Researcher: The target is an integrase from Streptomyces: MRFHPFPDDLVTAQRSWTATYEELAHPHATSTTLLRRRLLRLSVQLHFHPYWAHPRPAAGRAELRQLVREQRASRGRTA

The starting antibody Fv, numbered sequentially along each chain, is: VH: QVQLQESGAELMKPGASVKLSCKTSGYDFRGFYMEWLKQRPGHGLEWVGEILPGFGIAKYNEKFKGRATFTADTSSNMAYMQLSSLTTEDSAIYYCARNDNTKEDTLDYWGQGTSVTVSS VL: DIVMTQSPSSLSVSAGEKVTLSCKSSQSLLSSNSGKNFLAWYQQKPGQAPKLLIYGASTRYSGVPDRFTGSGSGTDFTLTISSVQAEDLAVYYCQNSLSDVLTFGAGTKLELK

Computed backbone of the complex, before any changes:
Amino acid sequence: MRFHPFPDDLVTAQRSWTATYEELAHPHATSTTLLRRRLLRLSVQLHFHPYWAHPRPAAGRAELRQLVREQRASRGRTA
Amino acid sequence: QVQLQESGAELMKPGASVKLSCKTSGYDFRGFYMEWLKQRPGHGLEWVGEILPGFGIAKYNEKFKGRATFTADTSSNMAYMQLSSLTTEDSAIYYCARNDNTKEDTLDYWGQGTSVTVSS
Amino acid sequence: DIVMTQSPSSLSVSAGEKVTLSCKSSQSLLSSNSGKNFLAWYQQKPGQAPKLLIYGASTRYSGVPDRFTGSGSGTDFTLTISSVQAEDLAVYYCQNSLSDVLTFGAGTKLELK
Repeated sequence: MRFHPFPDDLVTAQRSWTATYEELAHPHATSTTLLRRRLLRLSVQLHFHPYWAHPRPAAGRAELRQLVREQRASRGRTA
Repeated sequence: QVQLQESGAELMKPGASVKLSCKTSGYDFRGFYMEWLKQRPGHGLEWVGEILPGFGIAKYNEKFKGRATFTADTSSNMAYMQLSSLTTEDSAIYYCARNDNTKEDTLDYWGQGTSVTVSS
Repeated sequence: DIVMTQSPSSLSVSAGEKVTLSCKSSQSLLSSNSGKNFLAWYQQKPGQAPKLLIYGASTRYSGVPDRFTGSGSGTDFTLTISSVQAEDLAVYYCQNSLSDVLTFGAGTKLELK
């Protein structure tokens, strides 16, 4: 599916969350307190996004996470 | 306009409990840590702890040994700090302050402070 | 906990003079991930709440006059007031925003005269 139902700000928040999570996983990670706090703030933003207030959203939280994973994989490809 | 408005002065007896409030407006209350600070003359600023209102997740300075309790009501944009088993050492000005992650987790907006006086 | 040490404890100067305030942390406040120092300066005038002056060691907060300059990195930080004004009478605090427990220096009291 080339289209997704998610608003851009929701996708941006999920992308930031995923990047922060991966930064925490690096063996050289420093400032882990700041990264954990950032992760938690982004989790609040993702959880309470108005998109989820719809009675029947077109796609769920798992689909959002998968979309961001796919976008990151395609950005890693060489032109 | 971001505003933090704290409750009025409190006069308390030792052993009592006090509940301070911080009313917020002008920003998304759920998504910013709220910090609580204590200031006594000669002791500077001391961190009491923080709450992330969206999830109600709180962390406390060990010095307050379970005497402090933070709550948040996201429907009214109110943060609360309850401090129990008061002693004269709890006499201080207490601030609420917003933590802004875009400014290296600094405190960009402060309430005016609530004076708490504990005397026998 | 990261201990923040400020010096001097108080300072008396004439209007128009240059003032330099020191803040030292017991551990580095420089994040290797971001390259930023998690150090803030606050100004507290008598009877008022503190106000943010400087964040990231050297970035002035909105509305802060150019005479306030933050500098330093790692464990040694400086707040400089290039030409002290009467309204600068206050206590100045530095603060660690890197660690789990927020810690403040004891403050430097700036007096005129």

Modeller: All structures and binding outcomes here are predictions, with no measurements behind them.

Researcher: The first variant changes E to L at heavy position 50 and S to T at light 99. E50 forms a salt bridge with target R37, and S99 grazes target T33. Does it bind more tightly than the start?

Modeller: No; predicted binding is far weaker, with no reliable pose. Leucine offers arginine no polar partner, which may matter, though either change could be responsible.

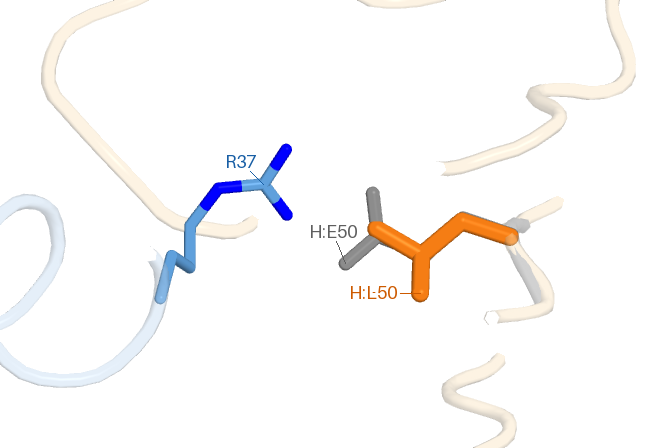
Heavy E to L at 50, overlaid on the earlier pose by target R37, with old side chains gray, new orange and target residues blue. Dashes in these pictures mark polar contacts in a single prediction; the text counts only contacts that most of the models share.

Researcher: Next are F to M at heavy 55 and N to L at heavy 101. F55 lies against target L40, S43, V44, H47 and F48, and N101 against R41. Stronger or weaker?

Modeller: Weaker, in prediction, and the pose is uncertain. Losing either a broad ring or a polar amide could contribute.

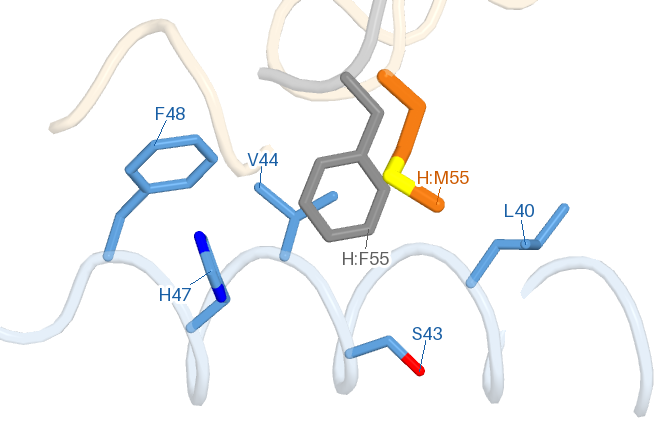
Heavy F to M at 55, with target L40, S43, V44, H47 and F48.

Researcher: How do K to D at heavy 103, D to S at heavy 105 and L to W at light 102 look? Only D105 has steady contacts, salt bridges to target R37 and R41.

Modeller: Promising: predicted binding improves, making this the running best. D103 pairs with target R38, S105 hydrogen-bonds to R37, and W102 packs against R37, while light L98 leaves target L34. Removing a positive charge near these arginines plausibly helps, but the credit is shared.

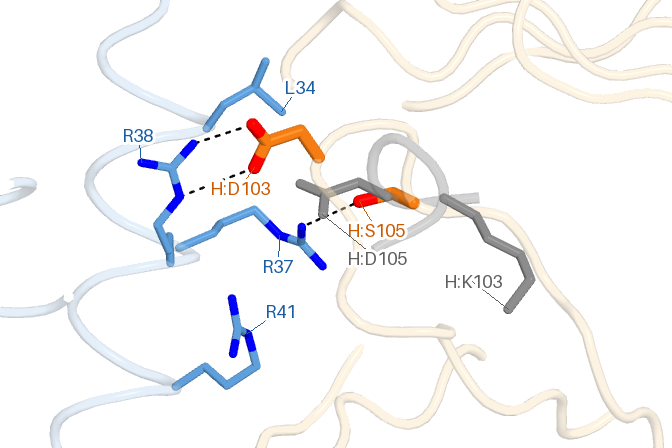
Heavy D to S at 105 and K to D at 103, with target L34, R37, R38 and R41.

Researcher: Take Y to V at heavy 33 and G to W at heavy 54. Y33 rests on target R37 and hydrogen-bonds to its backbone; G54 skims V44 and F48. Is binding tighter than the running best?

Modeller: No; it is predicted to be much weaker, without a dependable pose. Valine may be too short, or tryptophan may crowd the target helix.

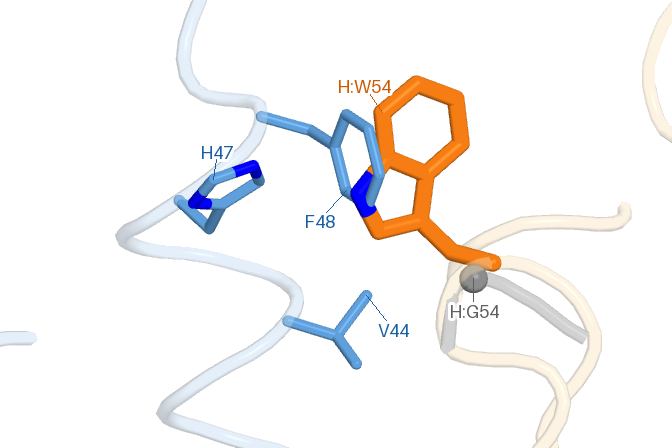
Heavy G to W at 54, overlaid on the earlier pose by target V44, H47 and F48.

Researcher: What about R to Y at heavy 30, L to S at heavy 52 and D to S at light 100? R30 touches target F48, L52 covers L40 and V44, and D100 hydrogen-bonds to T33. Stronger or weaker?

Modeller: Weaker, by prediction, with no trustworthy placement. Serine at 52 probably covers that hydrophobic patch poorly, though it is one change among three.

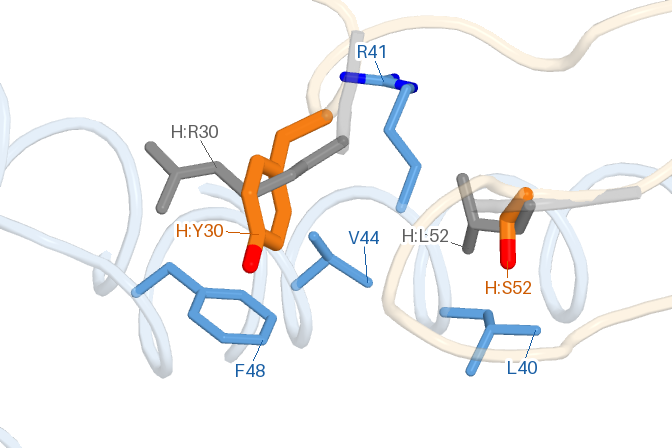
Heavy R to Y at 30 and L to S at 52, overlaid on the earlier pose by target L40, R41, V44 and F48.

Researcher: How do N to L at heavy 101 and W to L at light 102 look? N101 has packing and a backbone hydrogen bond with target R41; W102 lies against R37.

Modeller: Poor; modelled binding deteriorates. Heavy L101 packs against both arginines without that bond, light L102 only brushes R37, and heavy Y33 loses its hydrogen bond. These arginines may prefer polar or aromatic neighbours here.

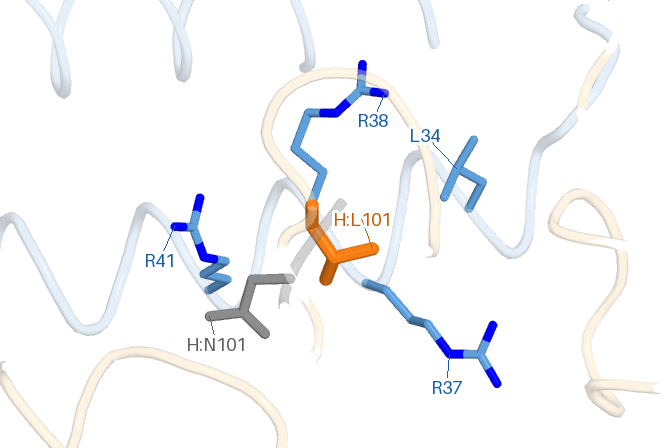
Heavy N to L at 101, with target L34, R37, R38 and R41.

Researcher: Now the heavy chain takes Y to L at 33, F to L at 55 and D to E at 103. Y33 holds target R37, F55 spans S43, V44, H47 and F48, and D103 pairs with R38. Any tighter?

Modeller: No, predicted binding is essentially unchanged. The pose shifts: L33 meets target L40, L55 keeps only H47, and E103 retains R38. Target R37 trades salt bridges with heavy E35 and E50 for backbone hydrogen bonds with light S97 and S99, perhaps an even exchange.

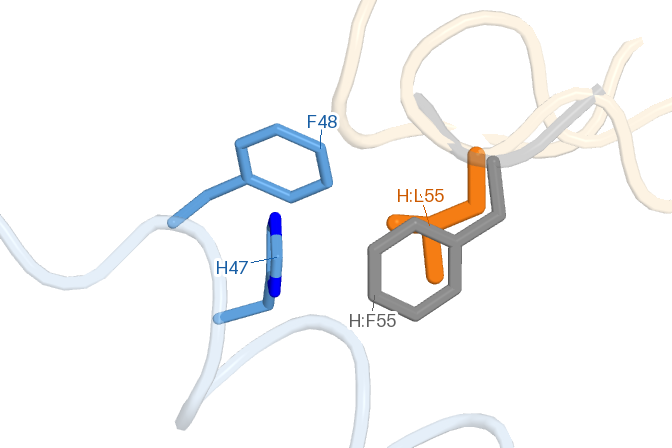
Heavy F to L at 55 in the new pose, with target H47 and F48.

Researcher: Consider N to D at heavy 101, D to P at heavy 103 and S to I at heavy 105, which currently bond to target R41, R38 and R37 respectively. Stronger or weaker?

Modeller: Neither; the prediction is comparable to before. D101 forms a salt bridge with R41, P103 hardly reaches R38, and I105 packs against target L34. The new charge pair may offset the lost one.

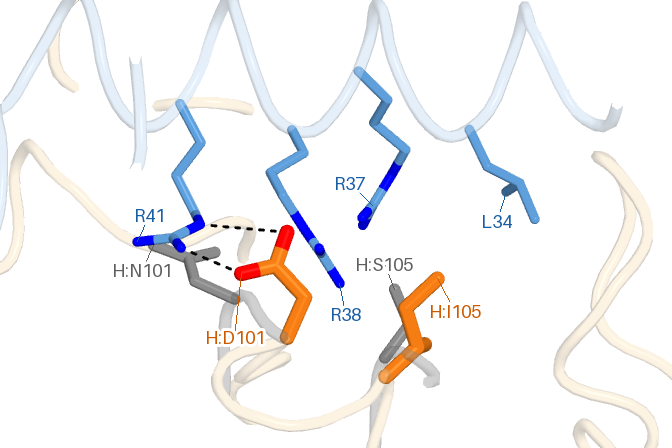
Heavy N to D at 101 and S to I at 105 in the new pose, with target L34, R37, R38 and R41.

Researcher: How do E to D at heavy 50, D to E at heavy 103 and D to S at light 100 look? The heavy residues pair with target R37 and R38, and light D100 hydrogen-bonds to T33.

Modeller: Poor; predicted binding falls. Both salt bridges survive, but light S100 merely touches T33, and heavy S105 loses its bond to R37. Those missing hydrogen bonds may explain it.

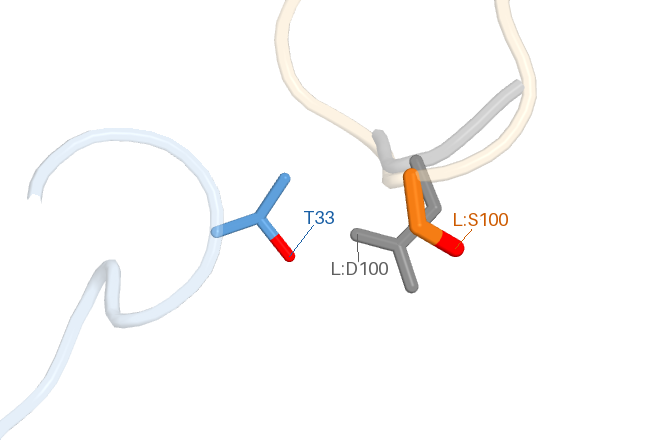
Light D to S at 100, with target T33.

Researcher: Take G to S at heavy 56, which has no lasting contact, and S to G at heavy 105, which hydrogen-bonds to target R37. Is binding tighter?

Modeller: No, computed binding is about the same. Neither new residue engages the target steadily, suggesting the S105 bond is dispensable.

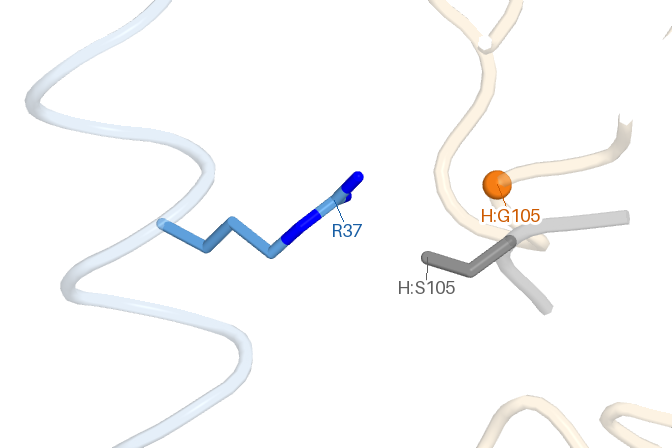
Heavy S to G at 105, with target R37.

Researcher: Next come G to S at heavy 31, T to L at heavy 102 and W to Y at light 102. G31 grazes target R41 and V44, T102 has no steady contact, and W102 rests on R37. Stronger or weaker?

Modeller: Stronger in prediction, so this becomes the running best. S31 makes a backbone hydrogen bond with R41. Heavy L102 makes one with target R38 and packs against R38, R41 and L42. Light Y102 adds a hydrogen bond to R37. Heavy D100 now pairs with R41, while heavy Y33 and E35 lose bonds to R37. Enclosing the arginines more fully probably helps, though no change is isolated.

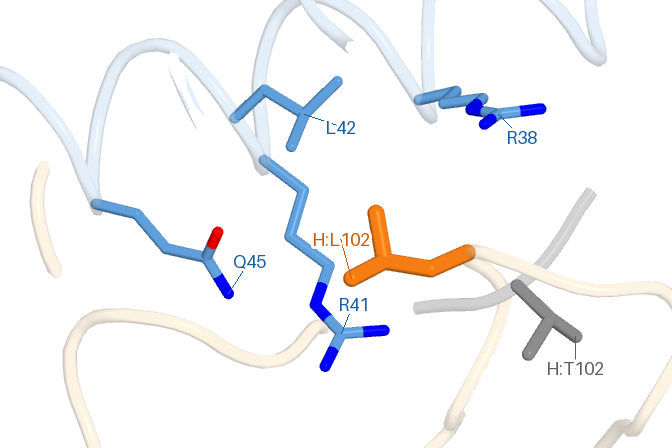
Heavy T to L at 102 in the new pose, with target R38, R41, L42 and Q45.

Researcher: How do F to Q at heavy 32, E to Y at heavy 50 and F to Y at heavy 55 look? F32 touches target R41, E50 pairs with R37, and F55 covers S43, V44, H47 and F48.

Modeller: Unremarkable, with predicted binding unchanged. Q32 scarcely meets R41, while Y55 keeps the packing and hydrogen-bonds to the S43 backbone. Y50 lies against R37, which regains heavy E35 as a partner, possibly covering for the lost acid.

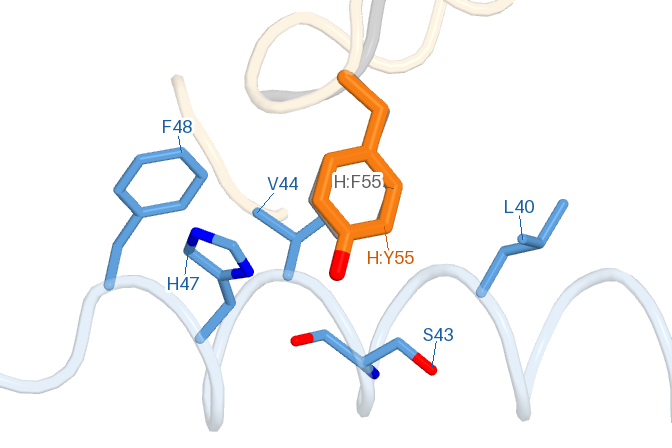
Heavy F to Y at 55, with target L40, S43, V44, H47 and F48.

Researcher: Consider Y to W at heavy 33, which packs against target R37, and E to V at heavy 104, which has no steady contact. Is binding tighter?

Modeller: Yes, it is predicted to be tighter, giving a new running best. W33 packs against R37 and target L40 and hydrogen-bonds to the R37 backbone. V104 stays out of contact, so the larger ring is the likelier cause, though the changes come together.

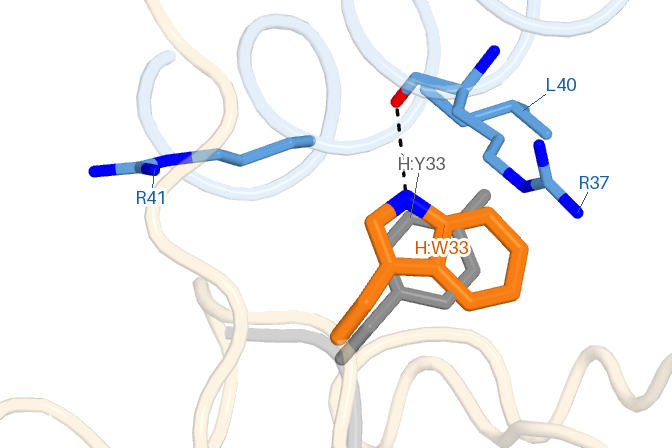
Heavy Y to W at 33, with target R37, L40 and R41.

Researcher: What about W to G at heavy 33, which holds target R37 and L40, with N to T at light 33, which skims target E23, A29 and T30? Stronger or weaker?

Modeller: Far weaker, in prediction. Light T33 reaches target A19 and hydrogen-bonds to E23, but heavy G33 has no steady contact, and heavy S31 and F32 release R41. The missing ring probably leaves a gap, though threonine may also hurt.

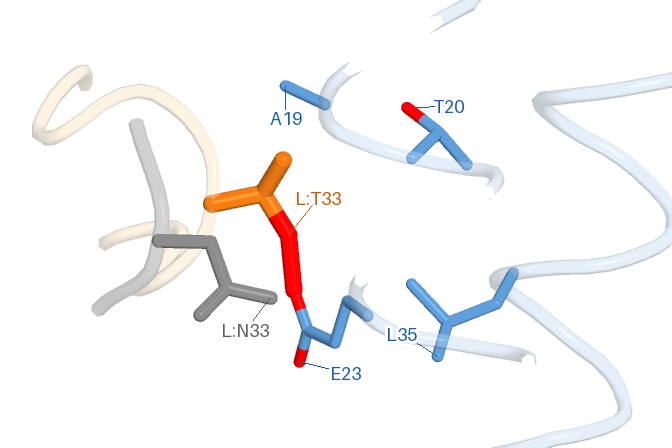
Light N to T at 33 in the new pose, with target A19, T20, E23 and L35.

Researcher: How does N to T at light 33 look alongside Y to W at light 102? N33 skims the same residues, and Y102 packs against and hydrogen-bonds to target R37.

Modeller: Very poor; modelled binding drops sharply. Light T33 touches target E23 and bonds to the T30 backbone. W102 keeps the packing without the hydrogen bond, and heavy L102 leaves target R41 and L42. The lost hydroxyl may matter, but threonine is again a suspect.

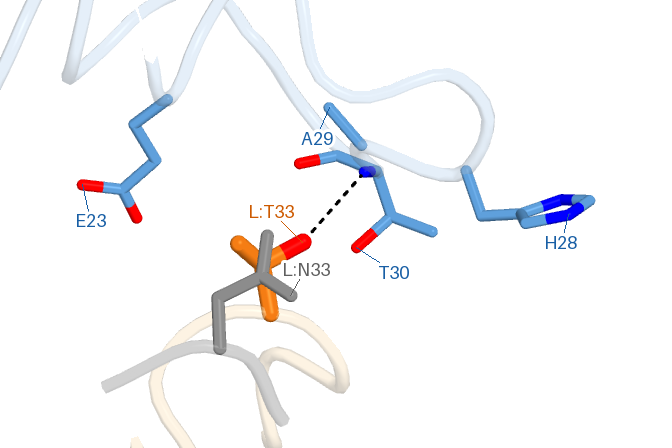
Light N to T at 33, with target E23, H28, A29 and T30.

Researcher: Now pair N to T at light 33, still with only glancing contacts beforehand, with V to P at light 101, which has no steady contact. Any tighter?

Modeller: No; predicted binding is far weaker, with no reliable pose. Proline may distort the loop carrying light Y102. Threonine at light 33 recurs in three large losses, but never alone, and its contacts do not explain them.

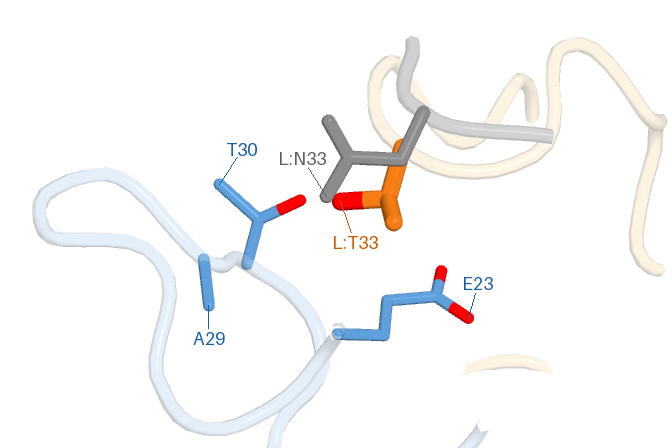
Light N to T at 33, overlaid on the earlier pose by target E23, A29 and T30.

Researcher: Which design is best overall?

Modeller: The variant that introduces heavy W33 and V104: VH: QVQLQESGAELMKPGASVKLSCKTSGYDFRSFWMEWLKQRPGHGLEWVGEILPGFGIAKYNEKFKGRATFTADTSSNMAYMQLSSLTTEDSAIYYCARNDNLDVSTLDYWGQGTSVTVSS VL: DIVMTQSPSSLSVSAGEKVTLSCKSSQSLLSSNSGKNFLAWYQQKPGQAPKLLIYGASTRYSGVPDRFTGSGSGTDFTLTISSVQAEDLAVYYCQNSLSDVYTFGAGTKLELK

It also carries heavy S31, L102, D103 and S105, and light Y102. It is predicted to bind far better than the start, with moderate confidence in the interface.

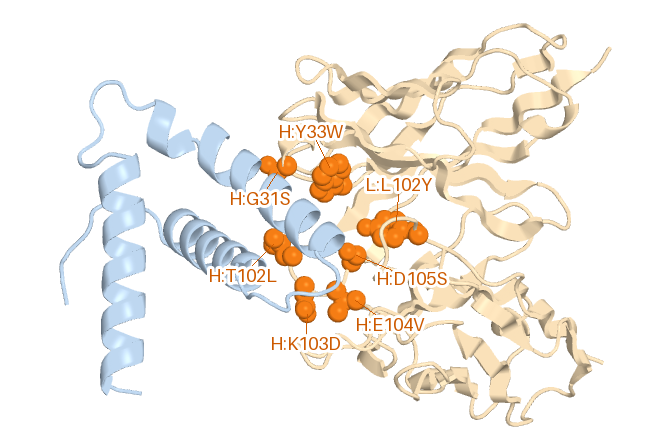
The final complex, with target pale blue, binder pale orange and side chains differing from the start as orange spheres.

Researcher: What does this target want from a binder?

Modeller: The predictions favor surrounding target R37, R38 and R41 with rings, acids and hydrogen bonds. For R37, that means tryptophan at heavy 33, tyrosine at light 102 and a partner such as glutamate at heavy 50. Around R38 and R41, they favor heavy D100, a polar residue at heavy 101, leucine at heavy 102 and backbone bonds from heavy S31 and D103. Heavy L52 and a ring at heavy 55 suit the target's patch from L40 to F48, while light D100 holds target T33.

The changes to avoid, all judged in combination, are small residues at heavy 33 or 52, leucine at heavy 50 or 101, bulk at heavy 54, and threonine at 33, serine at 100 or proline at 101 on the light chain.